Side-chain substitutions in a minibinder for a Sulfurimonas RelE/ParE family toxin

The starting design is an 81-residue minibinder that lays a long loop and its first helix against the strands of a type II toxin-antitoxin system RelE/ParE family toxin from Sulfurimonas. All structures and binding effects described here are predicted by computation, and none has been measured.

Target sequence: MKIKVLFTSNAVHKLDKIADYIYEKTQSKKLTRNYLKKLREFLASTLQNFPKAGRPADEIYKNTRKLVYQSYSIIYSYDDEEDHIVYILTLYRENLP

Starting binder sequence: DEDEDDDDADGAREASPRELFRAHARMAILNGASSVELSEDEMPKARDGATATLTVRGKRWRARLERKGDGWRVTVERLPQ

Predicted structure:
Amino acid sequence: MKIKVLFTSNAVHKLDKIADYIYEKTQSKKLTRNYLKKLREFLASTLQNFPKAGRPADEIYKNTRKLVYQSYSIIYSYDDEEDHIVYILTLYRENLP
Amino acid sequence: DEDEDDDDADGAREASPRELFRAHARMAILNGASSVELSEDEMPKARDGATATLTVRGKRWRARLERKGDGWRVTVERLPQ
Repeated sequence: MKIKVLFTSNAVHKLDKIADYIYEKTQSKKLTRNYLKKLREFLASTLQNFPKAGRPADEIYKNTRKLVYQSYSIIYSYDDEEDHIVYILTLYRENLP
Repeated sequence: DEDEDDDDADGAREASPRELFRAHARMAILNGASSVELSEDEMPKARDGATATLTVRGKRWRARLERKGDGWRVTVERLPQ
């Protein structure tokens, strides 16, 4: 059975901000769409198979986990009881040392 | 945007209004709250008076969605058994 990976409205808003940033850097709508497609594919493939792959992130939001993709942090929750759904709550740019 | 030619149709996608309602209700329950107020932006295209039944931590709950000003209130209550 396949786990659903769903973006909340806040997460979609954050994806739009990421798209704006990528478009600013590349000046290409095609490259921008491809980047977001790869980000969604990463989240789907990782979290459908390993919904607990992220570390607990209660210090950020109670009952959440954090996963990192390149320079982005993804905060999500996982319903592992009845619905088996991962909810992507927000995404933001991760500043690495 | 309802582009149905997405190559990744079974992958990560935007939650429907019903799925968003259930998500907010679940988080309220997990955080021990009996209600949460949300902005319109957090629940676009929501339907006043929606209800849902959820299972959280082995217990059953009823969630209700009601319009409150420009936003929404989600209330949750424990169901018997």

In the binder's loop, R13 and A15 form backbone hydrogen bonds with the target strand around F7. Along the first helix, binder A23 rests on target Y87, while binder R22 and R26 form salt bridges with target D83 and D79, respectively. Further on, binder T55, R57 and G58 meet the target loop containing E81 and E82. Each round alters the best binder so far, called the reference, and is judged against it.

Round 1 introduces A23M, and the design ranks higher. Alanine in this helix position reaches only target Y87, whereas methionine also reaches target L89. Its longer, flexible side chain probably covers this hydrophobic strand surface more fully. Nearby, the backbone of binder E19 gains a hydrogen bond to target Y87, binder R26 pairs with target E81, and binder M27 meets target S77. A23M is carried forward.

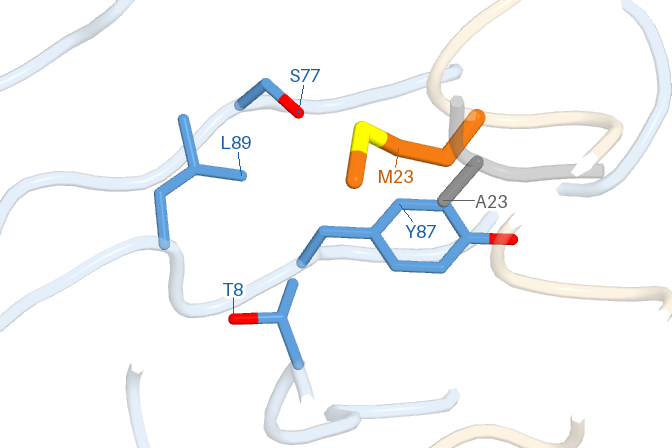
A23M beside target T8, S77, Y87 and L89, with the old side chain gray, the new one orange and target residues blue. These views use one predicted model apiece and draw its polar contacts as dashes; only those that persist from model to model count as bonds in the text.

In round 2, E14V leaves predicted binding essentially unchanged. Glutamate and valine both lie against target V12 from the binder's loop, so removing the charge offers no evident advantage alone. The reference is retained.

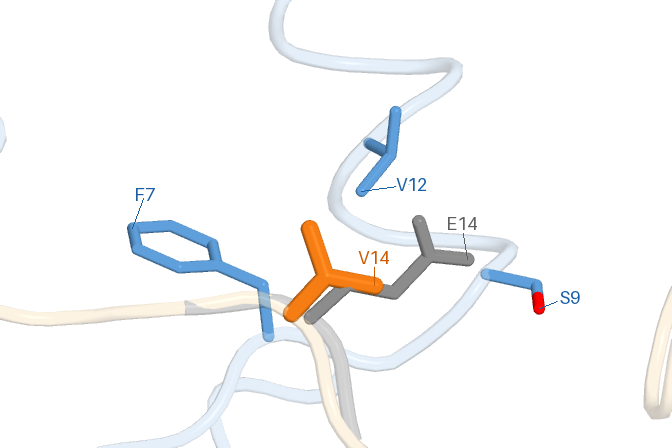
E14V with target F7, S9 and V12.

Round 3 combines E19V+L20F+R26L, and predicted affinity falls sharply. In the reference helix, E19 contacts target L6 and Y87, L20 sits on target T8, and R26 forms salt bridges with target D79 and E81. The variant cannot be placed reliably, so its contacts are unknown. Leucine cannot replace arginine's attraction to acidic residues, a plausible cost, but the other substitutions may share the blame. None is kept.

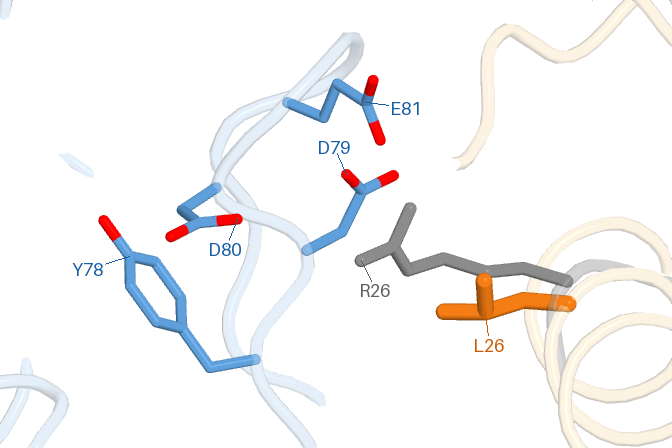
R26L, with the variant overlaid on the earlier pose, beside target Y78, D79, D80 and E81.

With D10N+E14V+E19L+E42D in round 4, predicted binding is improved. Leucine at helix position 19 trades glutamate's contact with target L6 for packing against target I85 and Y87, and preserves the backbone hydrogen bond to the latter. A nonpolar side chain plausibly suits this patch better than a carboxylate. In the loop, D10N gives up a salt bridge to target K2 and a backbone hydrogen bond to target Q48. Binder V14 stays on target V12, and binder D42 only grazes target S9, as the glutamate did. Binder R13 loses both its backbone bond to target V5 and its proximity to the target's positively charged K4. No single substitution can be credited, and all four enter the reference.

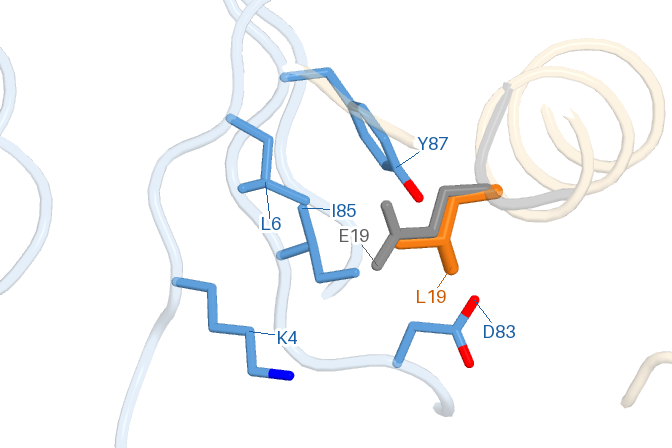
E19L among target K4, L6, D83, I85 and Y87.

K68A, in round 5, ranks level with the reference. Neither side chain at this site on the binder's third strand holds a contact with the target. Binder P44 loses its packing against target S9 at no apparent cost, and the lysine stays.

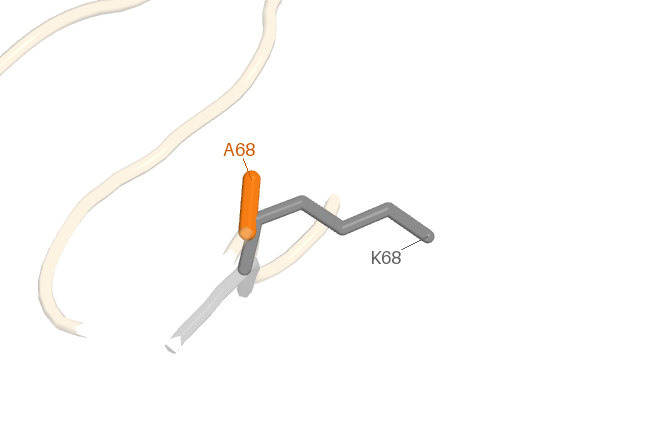
K68A, with no target residue near enough to draw.

Round 6 tests D8N+S34P+D41S, which is computed to be neutral. Binder loop positions 8 and 34 have no lasting target contact before or after, and position 41 continues to brush target S9. Their peripheral placement probably explains the indifference, and the set is not adopted.

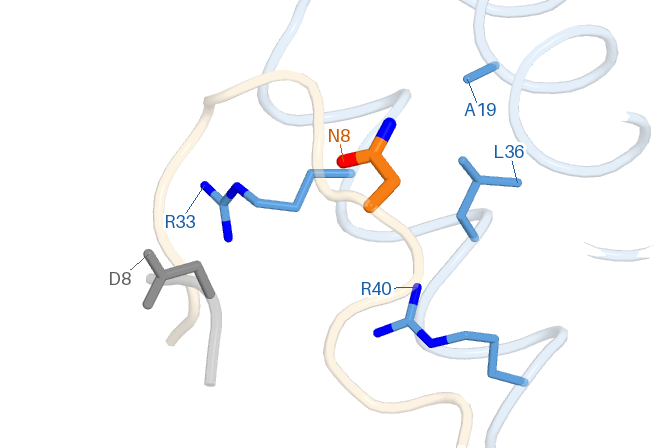
D8N, with the old binder overlaid on the new pose, beside target A19, R33, L36 and R40.

Round 7 takes D8N alone, and predicted affinity holds steady. The asparagine just reaches target R33, where the aspartate had no stable partner. Binder L30 gains a backbone hydrogen bond to target N63, while binder R13 again approaches the like charge of target K4. The reference stands.

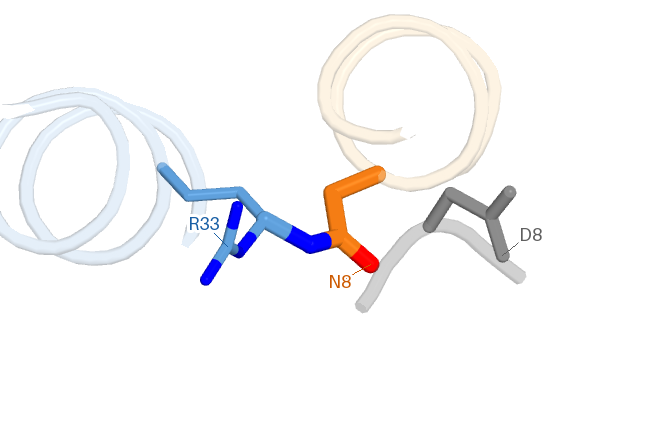
D8N beside target R33.

The round 8 variant, D1N+D6S+K59Q, is superior by the score. None of these positions, two in the binder's amino-terminal loop and one in its third strand, engages the target steadily in either form. The new contacts arise elsewhere: binder N10 hydrogen bonds to target D16, and binder D8 settles against target V12, although close to the negative charge of that same D16. A less acidic loop may lie more readily along this target helix, but that is an inference, and the substitutions are not separated. All three are carried forward.

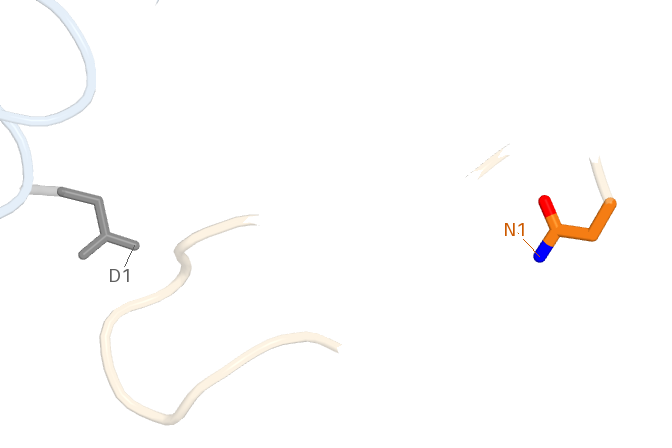
D1N, with the old binder overlaid on the new pose and no target residue within drawing range.

Round 9 applies D8N to this new reference, and predicted binding is unchanged. Asparagine removes the like-charge approach to target D16 but also loses the packing against target V12. The effects may offset each other, and the binder keeps D8.

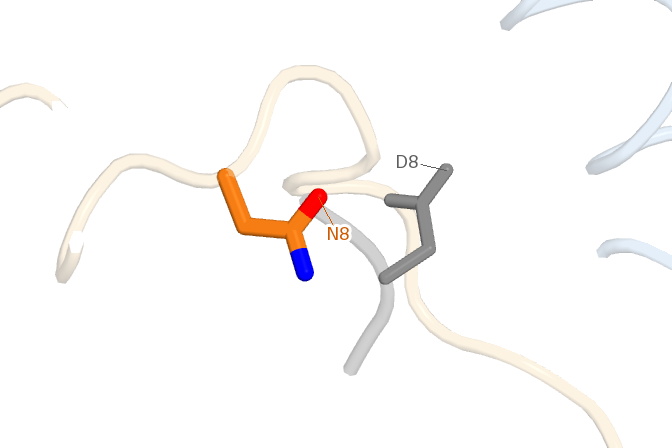
D8N, with the old binder overlaid on the new pose and no target residue close enough to show.

K68A returns in round 10 and is equivalent by the score. As before, neither lysine nor alanine at this strand position has a steady partner on the target, and the reference is unaltered.

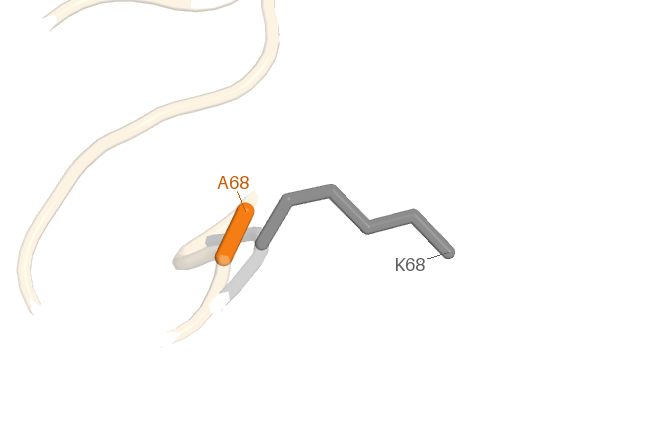
K68A, with no target residue in drawing range.

In round 11, D7L ranks about the same as the reference. Like the aspartate it replaces in the loop, leucine finds no persistent contact, so its hydrophobic surface apparently goes unused. It is not kept.

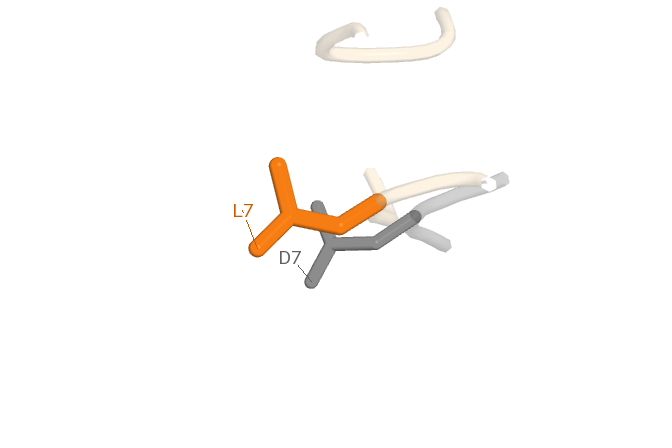
D7L, with no target residue near enough to show.

Round 12 brings N10F+A12K+D42N, and predicted binding is reduced. In the reference loop, N10 hydrogen bonds to target D16, lies against target L36 and makes a backbone hydrogen bond to target R40. Phenylalanine merely rests against that arginine. Binder A12 touches target F7, but lysine has no stable contact, perhaps because its charge suits the nonpolar site poorly. Binder position 42 remains marginal, skimming target S9 and now target N10. Packing is also lost between binder D8 and target V12, and between binder L19 and target Y87. A loosened loop is a likely explanation, and the set is discarded.

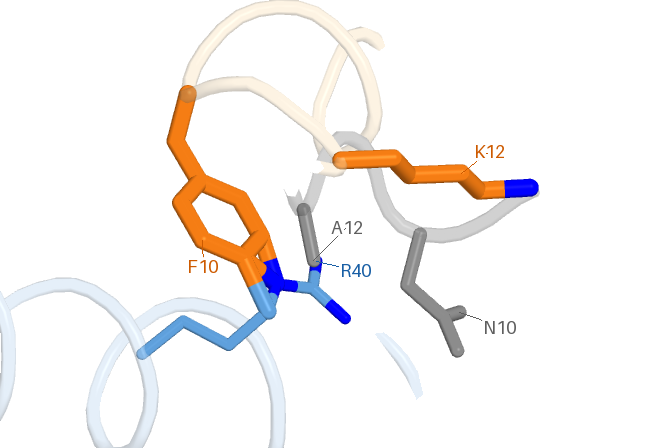
N10F and A12K, with the old binder overlaid on the new pose, beside target R40.

R22Y, in round 13, ranks far lower. From the helix, arginine forms salt bridges with target E82 and D83, whereas the uncharged tyrosine holds no contact. Binder N10, L19 and T55 also lose interactions, and new salt bridges from binder R57 to target D79 and E81 do not make up the deficit. This isolated substitution is the clearest evidence that the target's acidic loop favors a long, positive side chain at binder position 22. The arginine stays.

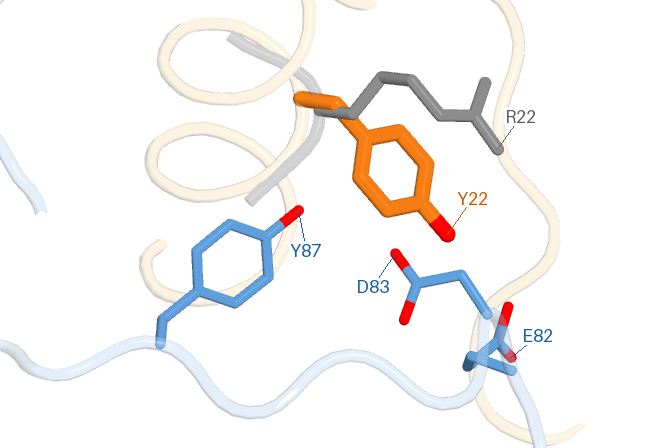
R22Y beside target E82, D83 and Y87.

Round 14 isolates D41S, with no appreciable change in predicted affinity. Aspartate and serine both make only glancing contact with target S9 from this loop, and the reference is retained.

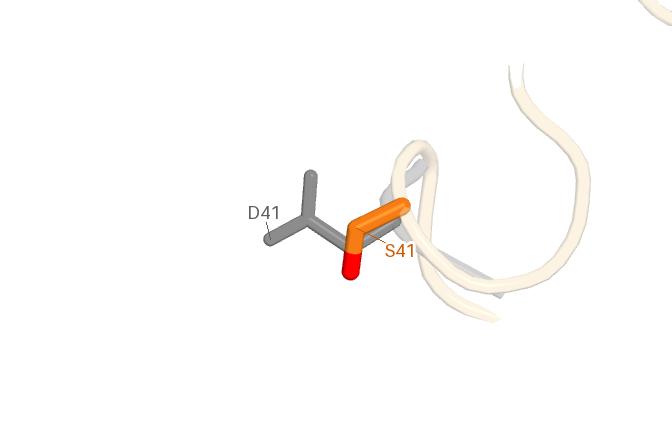
D41S, with no target residue close enough to draw.

The round 15 set, L19M+L30R+N31S+R60M, is computed to be strongly unfavorable. Methionine at binder position 19 contacts target L6 in place of I85 and Y87. Further along the helix, L30R leaves target N63 to form salt bridges with target D79 and E81, and N31S exchanges packing against target K62 for a hydrogen bond to target N63. On the third strand, R60M removes a salt bridge to target E82, which also loses its pairing with binder R22. The new charge pairs seem unable to repay these losses, though the cause cannot be assigned to one site. The set is dropped.

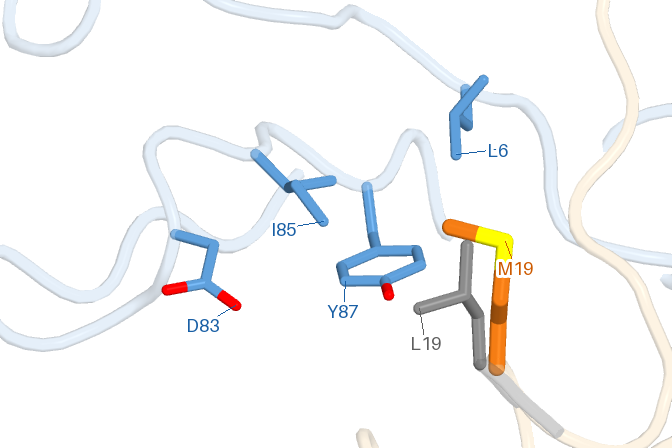
L19M among target L6, D83, I85 and Y87.

L19I+L20M+R26H, in round 16, is markedly inferior by the score. Isoleucine keeps target Y87 but exchanges target I85 for L6, and methionine sits on target T8 as leucine did. Histidine touches target E82 and hydrogen bonds to target D79, but it is shorter than arginine and mostly uncharged, and the salt bridge disappears. The binder also shifts, gaining helix contacts with target N63, S77 and D79 while its D8 and N10 lose contacts with target V12 and D16. The missing charge may contribute, as in round 3, though neither round isolates it. The reference stands.

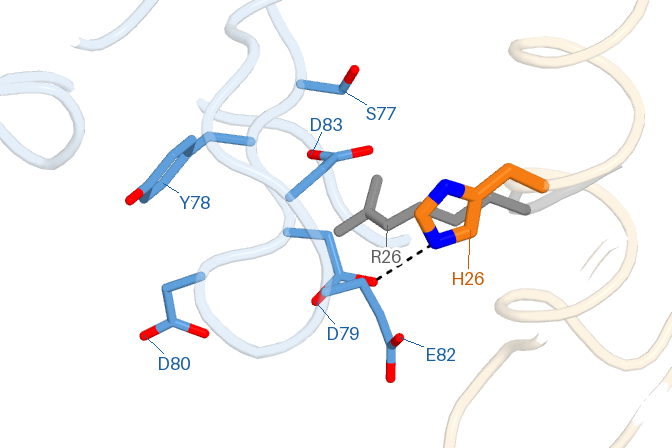
R26H with target S77, Y78, D79, D80, E82 and D83.

Round 17 joins S34P+D41S+T51V, and predicted binding stays about the same. Binder positions 34, in a loop, and 51, in the second strand, remain without stable contacts, while position 41 still grazes target S9. Binder R60 loses its salt bridge to target E82, which suggests that this pair is dispensable. The substitutions are not adopted.

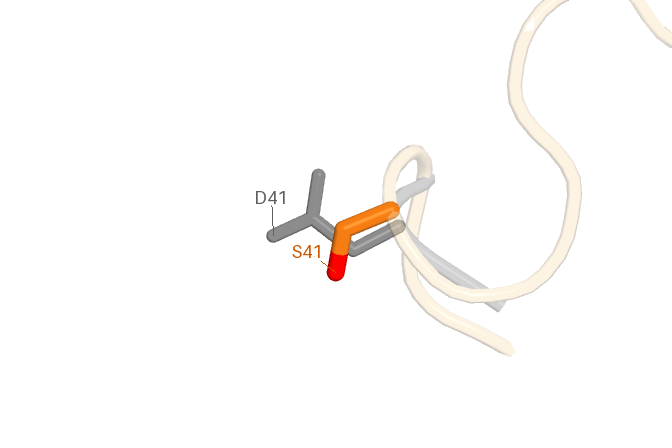
D41S, with no target residue within drawing distance.

With N10L+A12Y+R13P+R22A in round 18, predicted affinity falls steeply. In the loop, leucine keeps asparagine's contacts with target L36 and R40 but loses the hydrogen bond to target D16. Tyrosine extends beyond alanine's contact with target F7 to target L15, L36 and R40, and proline preserves the backbone bond to target F7. In the helix, R22A abolishes the salt bridges to target E82 and D83, although binder R26 picks up the latter, and binder L19 comes off target Y87. Given round 13, losing the arginine at position 22 is a likely contributor, and any benefit of the tyrosine remains unresolved. The set is not kept.

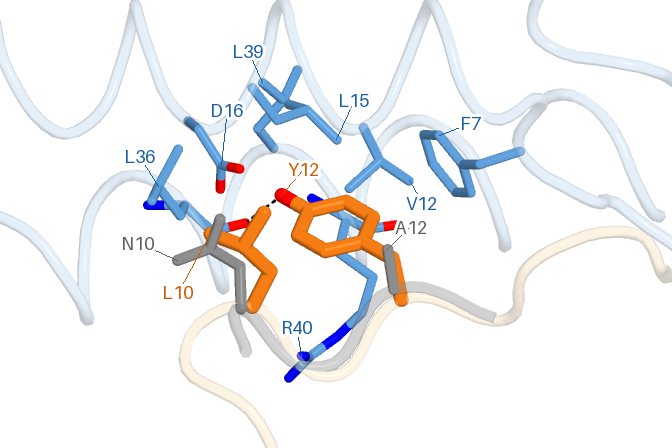
A12Y and N10L among target F7, V12, L15, D16, L36, L39 and R40.

The best design overall is the reference established in round 8, carrying D1N+D6S+D10N+E14V+E19L+A23M+E42D+K59Q. It ranks far higher than the starting design, and its interface is predicted with confidence.

Final binder sequence: NEDEDSDDANGARVASPRLLFRMHARMAILNGASSVELSEDDMPKARDGATATLTVRGQRWRARLERKGDGWRVTVERLPQ

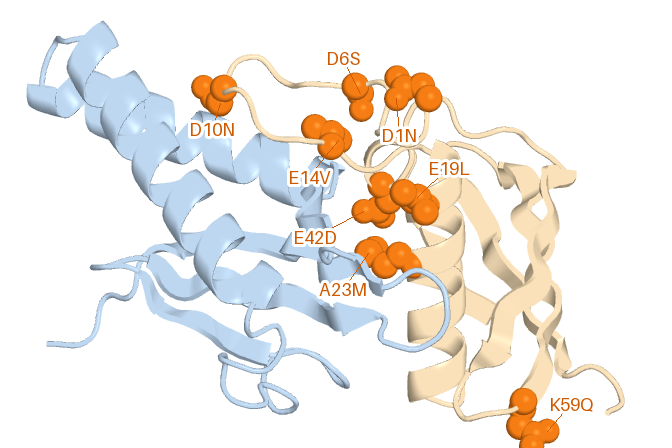
The final complex, with the target pale blue, the binder pale orange and side chains that differ from the start as orange spheres.

The predictions favor a binder helix that offers this target both nonpolar and positive side chains. Methionine at binder position 23, covering target T8, Y87 and L89, is the only substitution shown to help alone. Leucine at position 19 fits target I85 and Y87, though its support comes from combined substitutions. Arginine is favored at binder position 22, facing target E82 and D83, and less certainly at position 26, facing target D79. In the preceding loop, the favored arrangement pairs the backbone of binder residues 13 and 15 with target F7, keeps alanine at position 12, and offers target D16 a hydrogen bond from asparagine at position 10. A less acidic amino terminus may help indirectly.

The substitutions tried at binder positions 7, 8, 34, 41, 51 and 68 make little predicted difference. The predictions argue against pairing phenylalanine at position 10 with lysine at position 12, and above all against giving up R22 or R26 of the binder, since every variant lacking either ranks far lower, even when it gains contacts elsewhere.